The target is a bacterial DUF7660 domain-containing protein.

Target sequence: MGDRLFEVLEAVQDEASFVGFAELLAADRRSADSLAITLDGFQGEWANQSIADFLEAASAWATSSSFGELPGPKPSNPWQAFALFLWAGRIYE

Starting antibody Fv, with heavy (HC) and light (LC) chains each numbered sequentially: VH: QVQLVQSGAEVKKPGASVKVSCKAFGYDINIGYIHWVRQAPGQGLEWVGWIKPRKGETNYAQKFQGRVTMTRDTSISTAYMELSRLRSDDTAVYYCARSRASVTGLDIWGQGTMVTVSS VL: DIQMTQSPSSVSASVGDRVTIACRASESVEIYVNWYQQRPGKAPQLLIYAASNLHSGVPSRFSGSGSGTDFTLTINSLQPEDFATYYCQQLLKSPATFGGGTKLEIK

In silico complex, binder last:
Amino acid sequence: MGDRLFEVLEAVQDEASFVGFAELLAADRRSADSLAITLDGFQGEWANQSIADFLEAASAWATSSSFGELPGPKPSNPWQAFALFLWAGRIYE
Amino acid sequence: QVQLVQSGAEVKKPGASVKVSCKAFGYDINIGYIHWVRQAPGQGLEWVGWIKPRKGETNYAQKFQGRVTMTRDTSISTAYMELSRLRSDDTAVYYCARSRASVTGLDIWGQGTMVTVSS
Amino acid sequence: DIQMTQSPSSVSASVGDRVTIACRASESVEIYVNWYQQRPGKAPQLLIYAASNLHSGVPSRFSGSGSGTDFTLTINSLQPEDFATYYCQQLLKSPATFGGGTKLEIK
Repeated sequence: MGDRLFEVLEAVQDEASFVGFAELLAADRRSADSLAITLDGFQGEWANQSIADFLEAASAWATSSSFGELPGPKPSNPWQAFALFLWAGRIYE
Repeated sequence: QVQLVQSGAEVKKPGASVKVSCKAFGYDINIGYIHWVRQAPGQGLEWVGWIKPRKGETNYAQKFQGRVTMTRDTSISTAYMELSRLRSDDTAVYYCARSRASVTGLDIWGQGTMVTVSS
Repeated sequence: DIQMTQSPSSVSASVGDRVTIACRASESVEIYVNWYQQRPGKAPQLLIYAASNLHSGVPSRFSGSGSGTDFTLTINSLQPEDFATYYCQQLLKSPATFGGGTKLEIK
């Protein structure tokens, strides 16, 4: 069973659907604000709480996974690839 | 397939140390956490701690603080748990288990390593 | 430490029955409770994460609910393979304590 937000990510194919995903991601970040931070530093499903940590995590994921090629496959659609980068900022530590 | 494979059973005398290994296959060990959980014969599960292999950060249950050390060698995709000053009530099966996050649970478990402490 | 109290400690049931297992935390753990199944001689397996989410590959007859301090695992229409021991675990605060377990036996 996947994350419902990830299912929306998988459907990203153009500018409009990417912006829609980004808006849902932002709403998801806001809803996590009411939860405590866990022993492993998560707030809900969010690994990263600050903008800096979010960007660092997405960048670290991109480097270590060759931008999703590992385990792959890397999305050929650039809008979906960008959505995946934002997703990594949410979940990657 | 994704799996964790642990080192074999150990028999130790009181006062000795044991080091159990946990090798990851089919995923990048730098993603997520490796937890250690033990189970004494006929008893429930007891959390020992976790290591975050990417950065080496650890979190130990207070009960084990000072006796347990968790380490990793990411070049061989392996995590380790060492327990020192063993006593008979440390006799248990020791499991390693992966989590991506606490909210996603311990989704992959090793087969367990029996550690027997007897004179 | 957060205490996780499971009840009952054991239950006898028949194939086809509905079983509910309770887990109570000594302080709020919000949604941060997971459920595991352990068959004799085997490692535990994840069933439910974040109180109510079914882990991939787990049959839909399993469900979880609760938040705060009170949590339940429900098994609808028991199957022969469901006779095992079940554990809850909180993962909000260190140590990530398990409940004492509930042994589900065939009647």

All structures and outcomes here come from comparing computed models of the complex, and none is measured.

Round 1 puts isoleucine in place of LC Glu30 and glutamine in place of LC Tyr32, both in CDR-L1, and tyrosine in place of LC Leu92 in CDR-L3. The starting design has no reliable placement on the target, so what these residues touch is unknown. Together the changes are predicted to make a looser binder than the start. The variant cannot be placed reliably either, leaving no contacts to explain the result. The start remains the running best.

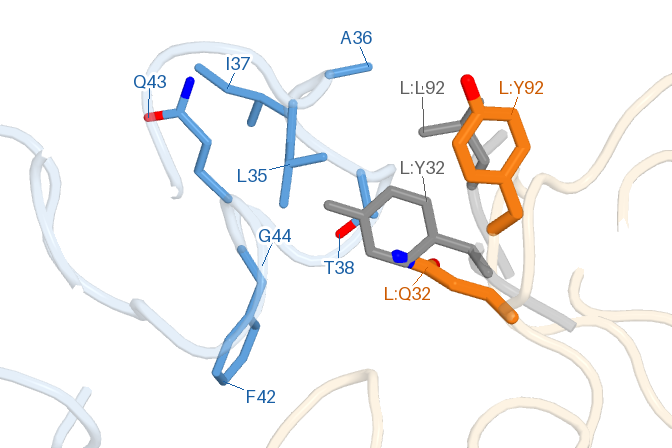
Glutamine in place of LC Tyr32 and tyrosine in place of LC Leu92 near target Leu35 to Thr38, with old side chains gray, new ones orange and target residues blue. Throughout, dashed lines are the polar contacts of just the one model drawn; the text goes by what most predictions agree on, which may be fewer bonds.

Round 2 puts histidine in place of HC Tyr33, a CDR-H1 residue whose contacts are likewise unknown. This change is predicted to be strongly favorable to binding. The complex now has a defined arrangement: HC His33 lies against target Asp40 and Phe42 and hydrogen bonds to the Asp40 backbone and to target Glu93. A smaller ring with two nitrogens plausibly suits this acidic site better than tyrosine does. The variant becomes the running best.

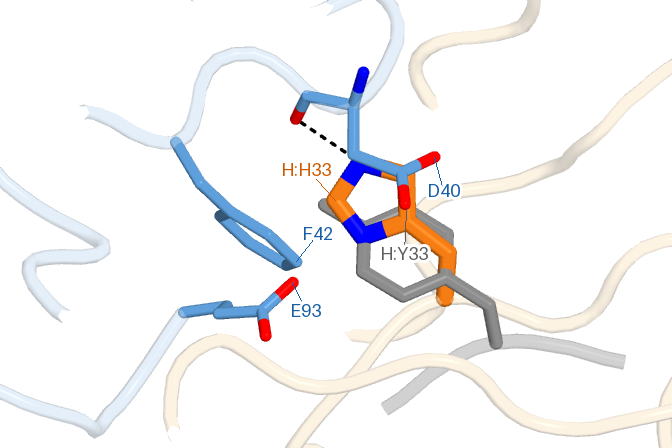
Histidine in place of HC Tyr33, with target Asp40, Phe42 and Glu93.

Round 3 tries proline in place of HC Ala101, which sits in CDR-H3 against target Phe42, Glu45 and Ala47. After this change, the binder is expected to bind about as before. Proline touches the same residues, while HC Lys52 stops resting on target Glu93. Either small nonpolar side chain seems to serve this patch, and the running best keeps alanine.

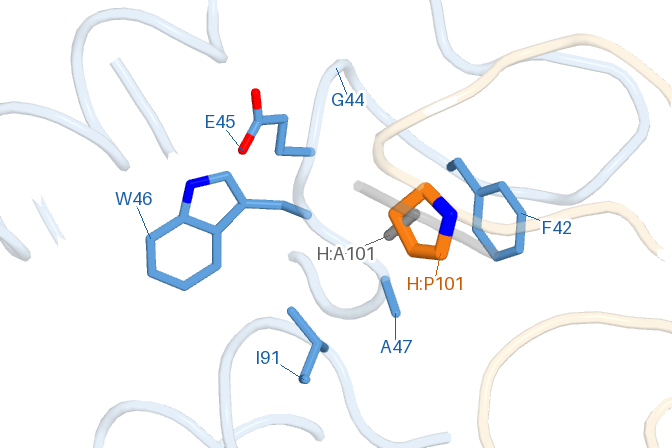
Proline in place of HC Ala101, with target Phe42, Glu45, Ala47 and Ile91.

Round 4 places lysine at HC Gly32 in CDR-H1, where the glycine backbone hydrogen bonds to target Glu93. Predicted affinity for the variant goes down. Lysine only grazes Glu93, and the backbone bond is gone. Glycine may permit a loop shape or a close approach that a long side chain hinders, even one of complementary charge. Glycine stays.

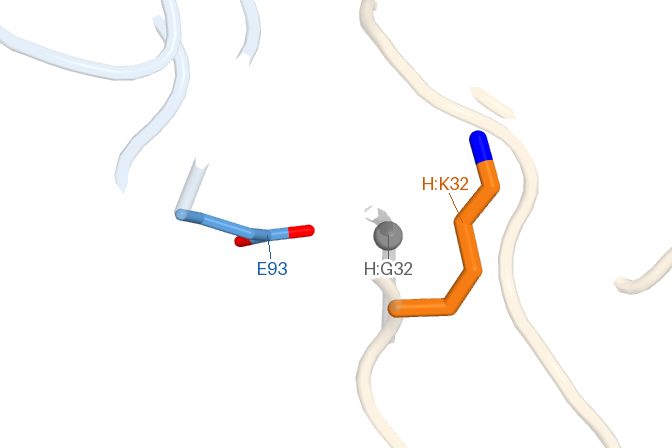
Lysine in place of HC Gly32, with target Glu93.

Round 5 puts valine in place of HC Lys52, a CDR-H2 residue that rests against target Glu93. Under this change, modelled affinity moves sharply downward. The binder no longer settles into a dependable position. Short, branched valine has neither the reach nor the positive charge of lysine, and either could matter beside an acidic residue. The change is dropped.

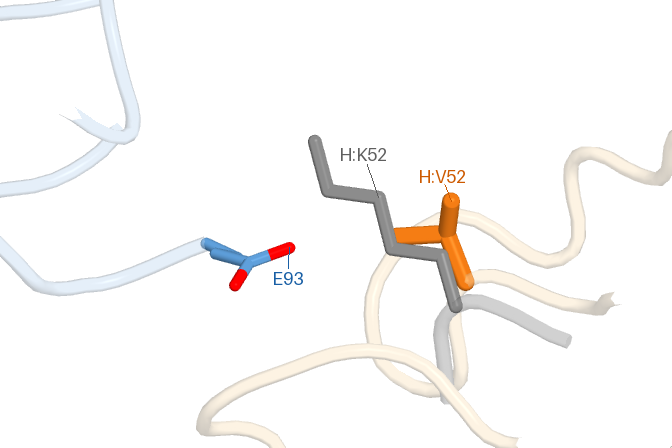
Valine in place of HC Lys52, with target Glu93.

Round 6 combines arginine in place of HC Gly32, arginine in place of HC Ala101 and threonine in place of LC Tyr32. The glycine backbone bonds to target Glu93, the alanine meets target Phe42, Glu45 and Ala47, and the tyrosine lies on target Thr38. The combination is predicted to make a far looser binder than the running best. Its placement is too uncertain to give contacts. Crowding by arginine at two small positions is plausible, but no single change can be blamed, and none is kept.

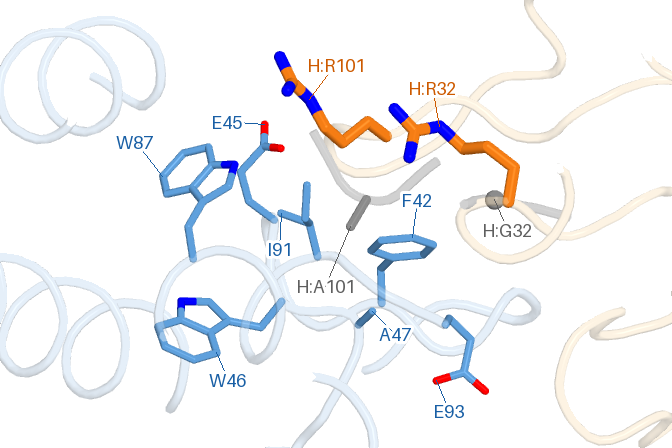
Arginines in place of HC Ala101 and HC Gly32, with target Phe42, Glu45, Ile91 and Glu93.

Round 7 puts arginine in place of HC Ser102 in CDR-H3, valine in place of LC Glu30 and lysine in place of LC Leu92. The serine brushes target Glu45 and the glutamate brushes target Ala36. The leucine lies against target Thr38 and shares a backbone-to-backbone hydrogen bond with target Leu39. In the prediction, this set seems highly unfavorable to binding. No trustworthy arrangement emerges, so contacts cannot say which change is responsible. The running best is unchanged.

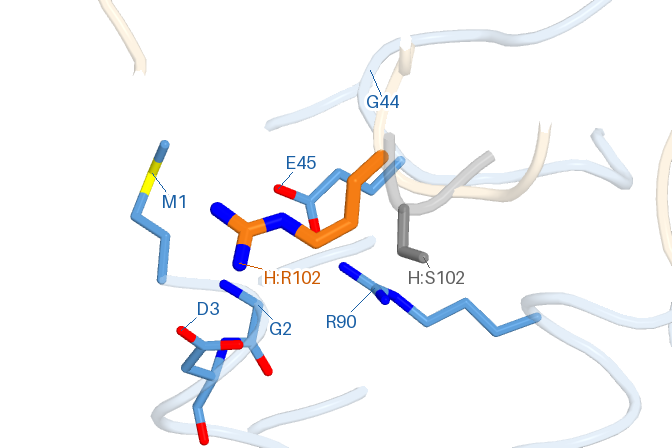
Arginine in place of HC Ser102, overlaid on the earlier design's pose, with target Gly44, Glu45 and Arg90.

Round 8 tries arginine in place of HC Lys52, the CDR-H2 neighbor of target Glu93. After this change, the binder is predicted to bind more loosely. Arginine keeps the contact and adds a salt bridge to Glu93, so the contacts do not explain the decline. Taken with the valine result, this suggests that positive charge helps but that lysine's slimmer shape matters too. Lysine stays.

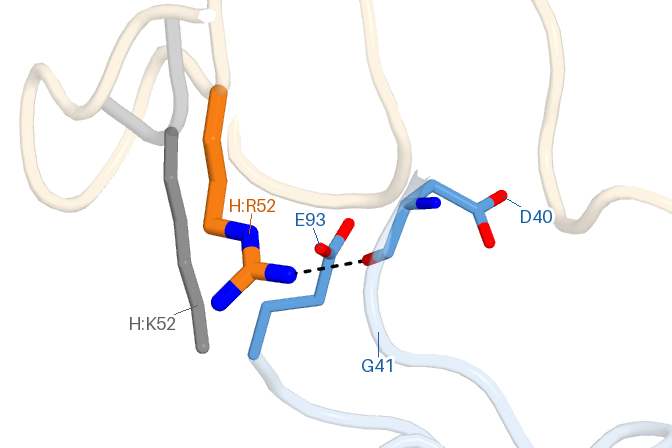
Arginine in place of HC Lys52, with target Asp40, Gly41 and Glu93.

Round 9 puts aspartate in place of HC Ser99, which hydrogen bonds from CDR-H3 to target Asp40. Predicted affinity stays about the same. Aspartate sits against Asp40, bringing like charges close, and HC Lys52 loses its packing with target Glu93. The serine's hydrogen bond may be worth little, though it is unclear why the repulsion carries no evident cost. The change is not carried forward.

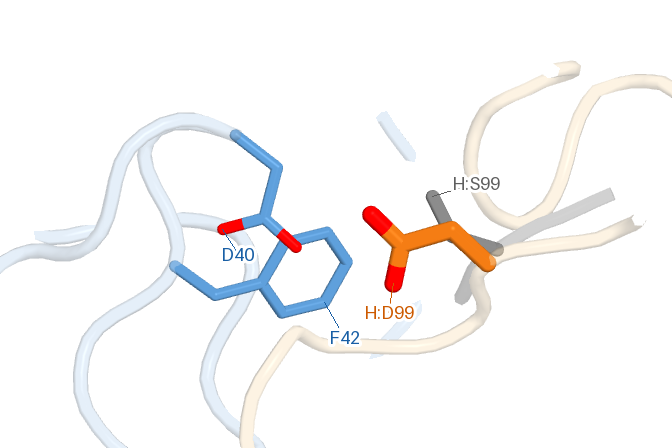
Aspartate in place of HC Ser99, with target Asp40 and Phe42.

Round 10 tries threonine in place of HC Arg100, a CDR-H3 residue in glancing contact with target Phe42 and Glu93. Under this change, computed affinity moves upward. Threonine only brushes Phe42, and HC Lys52 again comes away from Glu93, so no new contact accounts for the gain. A short, branched residue may support the loop better than a long, mobile one. HC Thr100 joins the running best.

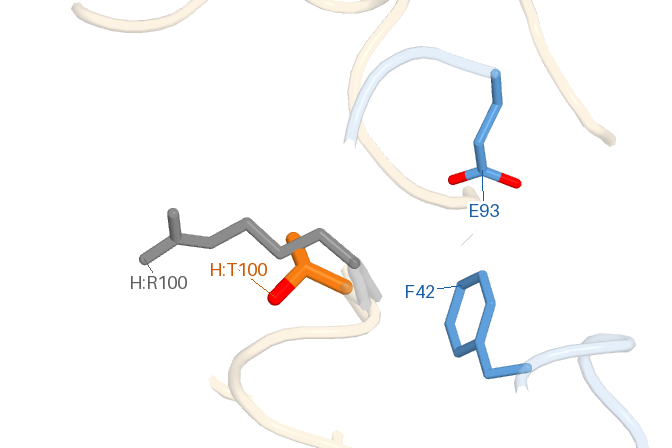
Threonine in place of HC Arg100, with target Phe42 and Glu93.

Round 11 puts phenylalanine in place of HC His33, which lies on target Asp40 and Phe42 and hydrogen bonds to the Asp40 backbone and target Glu93. This is expected to make a much looser binder than the running best. Phenylalanine touches the same residues but forms no hydrogen bonds. HC Trp50 and HC Lys52 gain contacts, while HC Asn30 loses its hold on target Tyr92 and Glu93. Since tyrosine also fares poorly here, the site appears to need histidine's compact, polar ring. Histidine stays.

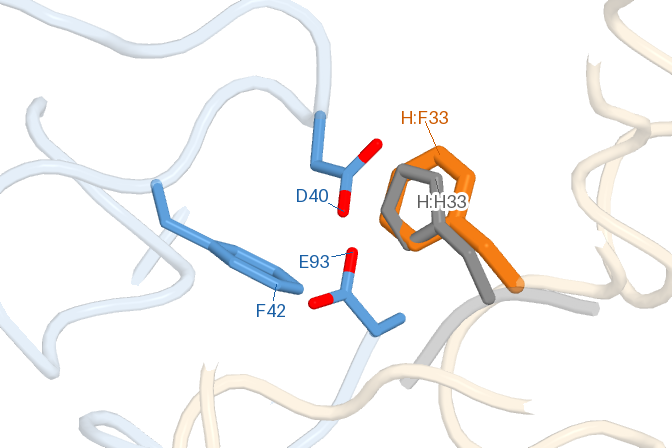
Phenylalanine in place of HC His33, with target Asp40, Phe42 and Glu93.

Round 12 combines aspartate in place of HC Ser99, phenylalanine in place of LC Tyr32 and valine in place of LC Leu92. The serine bonds to target Asp40, the tyrosine rests on target Thr38, and the leucine backbone pairs with that of target Leu39. The set is predicted to be very unfavorable to binding. The binder's position becomes uncertain. Aspartate alone is tolerated in round 9, which points toward the LC changes or the combination, although the running best has changed since. None is kept.

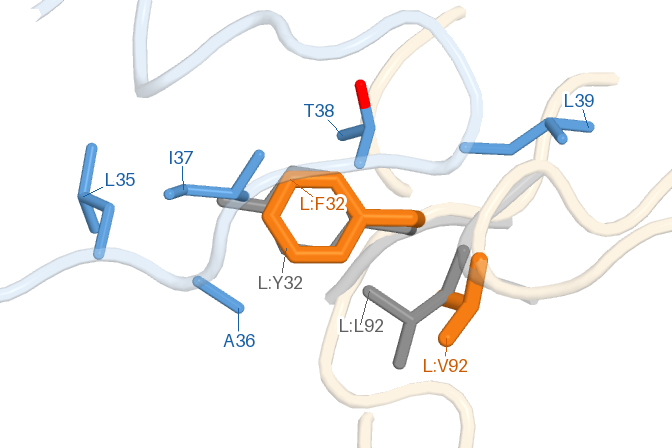
Phenylalanine in place of LC Tyr32 and valine in place of LC Leu92, with target Leu35 to Leu39.

Round 13 puts tyrosine in place of HC Ile31 in CDR-H1, proline in place of HC Ala101 and tyrosine in place of LC Leu91 in CDR-L3. The isoleucine touches target Ile91, and the alanine touches target Phe42, Glu45, Trp46 and Ala47. The leucine lies against target Leu39, with a hydrogen bond between their backbones. After these changes, the binder is predicted to bind tighter.

HC Tyr31 covers target Ile91 and Tyr92 and hydrogen bonds to target Trp61. HC Pro101 trades target Trp46 for Ile91, and LC Tyr91 keeps the Leu39 contacts while reaching target Thr38. Elsewhere, the HC His33 backbone bonds to target Glu93, and HC Trp50 engages target Leu39 and Asp40. The larger rings may fill out the interface, but the gain belongs to the set, and all three changes are carried forward.

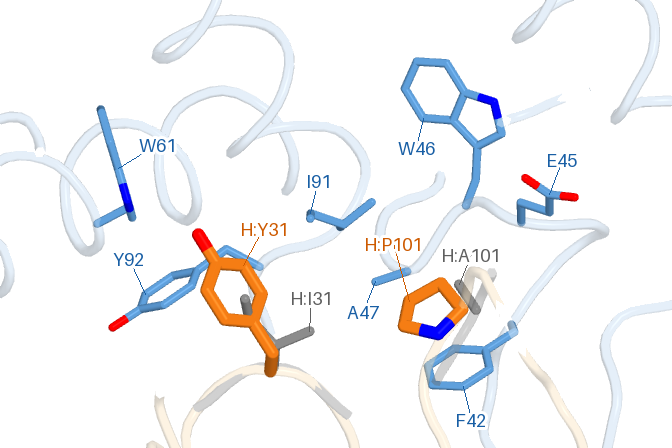
Proline in place of HC Ala101 and tyrosine in place of HC Ile31, with target Phe42, Trp61, Ile91 and Tyr92.

Round 14 tries asparagine in place of LC Tyr91, which lies across target Thr38 and Leu39 and bonds to the Leu39 backbone. Predicted affinity is essentially unchanged. The backbone bond survives without the ring's packing. HC His33 gains a bond to target Asp40 as HC Trp50 loses one, HC Arg54 leaves target Tyr92, and LC Tyr32 loses a bond to the target Ala36 backbone. This position seems to work mainly through its backbone. The running best keeps tyrosine.

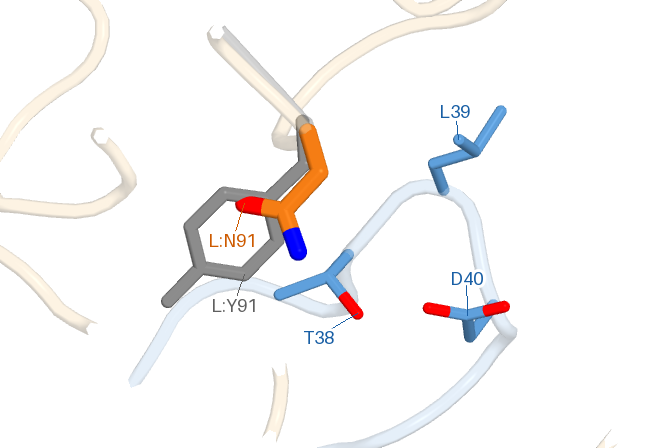
Asparagine in place of LC Tyr91, with target Thr38, Leu39 and Asp40.

Round 15 puts isoleucine in place of HC Ser99, the hydrogen bond partner of target Asp40. Under this change, expected affinity moves upward. Isoleucine fits against target Asp40 and Phe42. HC His33 shifts its bond from the Asp40 backbone to the side chain and presses on target Glu93, which now forms a salt bridge with HC Lys52. The bonds from HC Gly32 to Glu93 and from HC Trp50 to Asp40 disappear. Nonpolar bulk beside Phe42, which neither serine nor aspartate supplies, probably outweighs the lost bonds. HC Ile99 joins the running best.

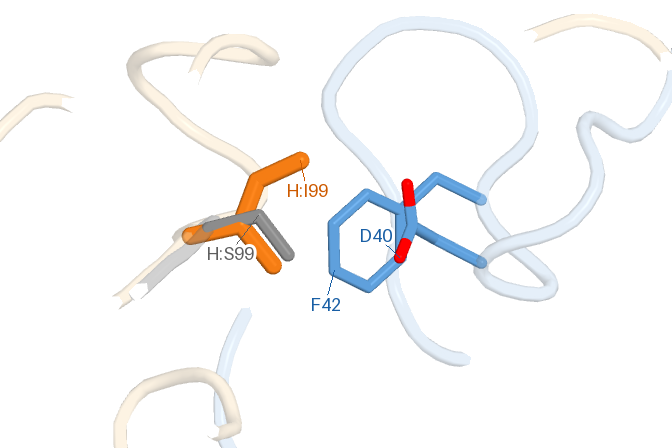
Isoleucine in place of HC Ser99, with target Asp40 and Phe42.

Round 16 tries phenylalanine in place of HC Asn59, a CDR-H2 residue that just reaches target Leu39. This is predicted to make the binder neither tighter nor looser than the running best. The ring finds no consistent partner on the target, suggesting that the position is peripheral. Asparagine stays.

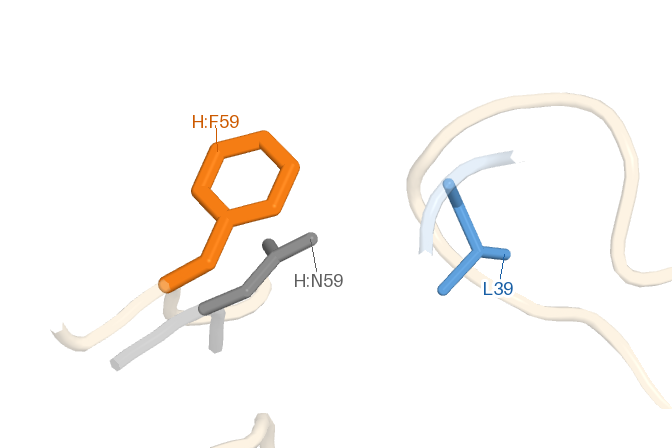
Phenylalanine in place of HC Asn59, with target Leu39.

Round 17 puts asparagine in place of HC Trp50 in CDR-H2. The tryptophan lies against target Leu39 and Asp40 and hydrogen bonds to the Leu39 backbone. As modelled, the change seems unfavorable to binding. Asparagine bonds to Asp40 but gives up the tryptophan's contacts, and the LC Tyr91 ring also parts from Leu39. A small polar group apparently cannot replace the broad indole surface. Tryptophan stays.

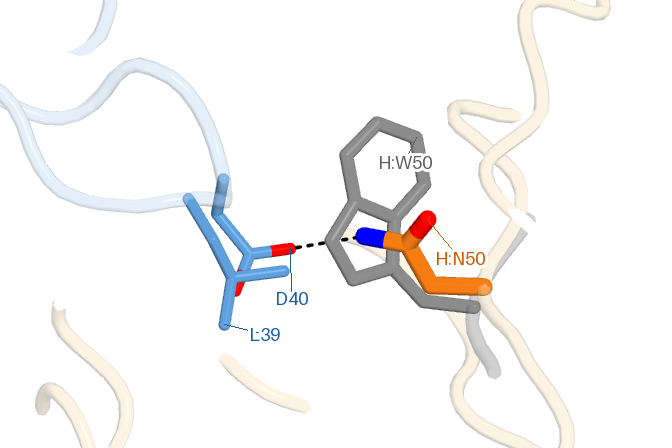
Asparagine in place of HC Trp50, with target Leu39 and Asp40.

The overall best is the round 15 design, which has a confidently modelled interface and is predicted to bind far better than the start. It carries HC Tyr31, His33, Ile99, Thr100 and Pro101, together with LC Tyr91.

Final sequence: VH: QVQLVQSGAEVKKPGASVKVSCKAFGYDINYGHIHWVRQAPGQGLEWVGWIKPRKGETNYAQKFQGRVTMTRDTSISTAYMELSRLRSDDTAVYYCARITPSVTGLDIWGQGTMVTVSS VL: DIQMTQSPSSVSASVGDRVTIACRASESVEIYVNWYQQRPGKAPQLLIYAASNLHSGVPSRFSGSGSGTDFTLTINSLQPEDFATYYCQQYLKSPATFGGGTKLEIK

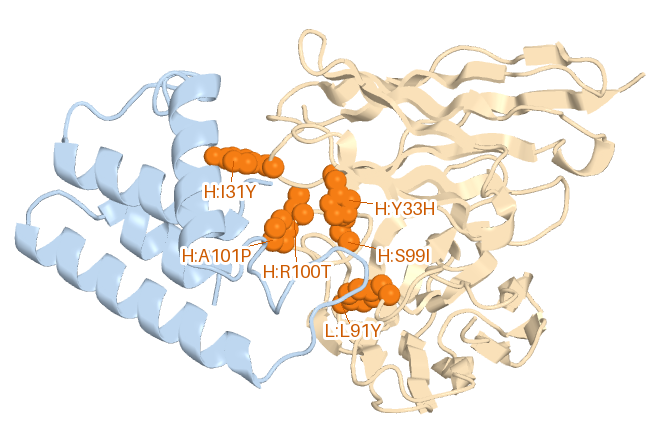
The whole final complex, with the target pale blue, the binder pale orange and side chains that differ from the start as orange spheres.

The predictions favor a binder that holds both the target's Thr38 to Phe42 loop and its Ile91 to Glu93 end. Histidine at HC 33 is the clearest preference, linking target Asp40 and Glu93, with HC His35 also bonding to Asp40. Target Phe42 is best served by nonpolar bulk at HC 99, with compact alanine or proline at HC 101 and threonine preferred to arginine between them. Target Leu39 suits a broad tryptophan at HC 50, joined by HC Trp47, LC Ala96 and backbone hydrogen bonds from LC 91 and 92.

On the acidic side, the models favor lysine at HC 52 beside target Glu93, and they show HC Arg54 and Lys55 pairing with target Glu56, though those two are never varied. HC Asp28, Asn30 and Tyr31 cover target Tyr92 and Ile91, with glycine preferred at HC 32. Side chains at HC 59 and LC 91 appear more negotiable.

The predictions argue against larger aromatic rings at HC 33, long side chains at HC 32, a small polar residue at HC 50, and valine or arginine at HC 52. Changes at LC 30, 32 and 92 call for caution, since every combination containing them fares worse, though none is tested alone. An added positive charge or hydrogen bond does not by itself improve predicted binding to this acidic surface; the side chain also has to fit.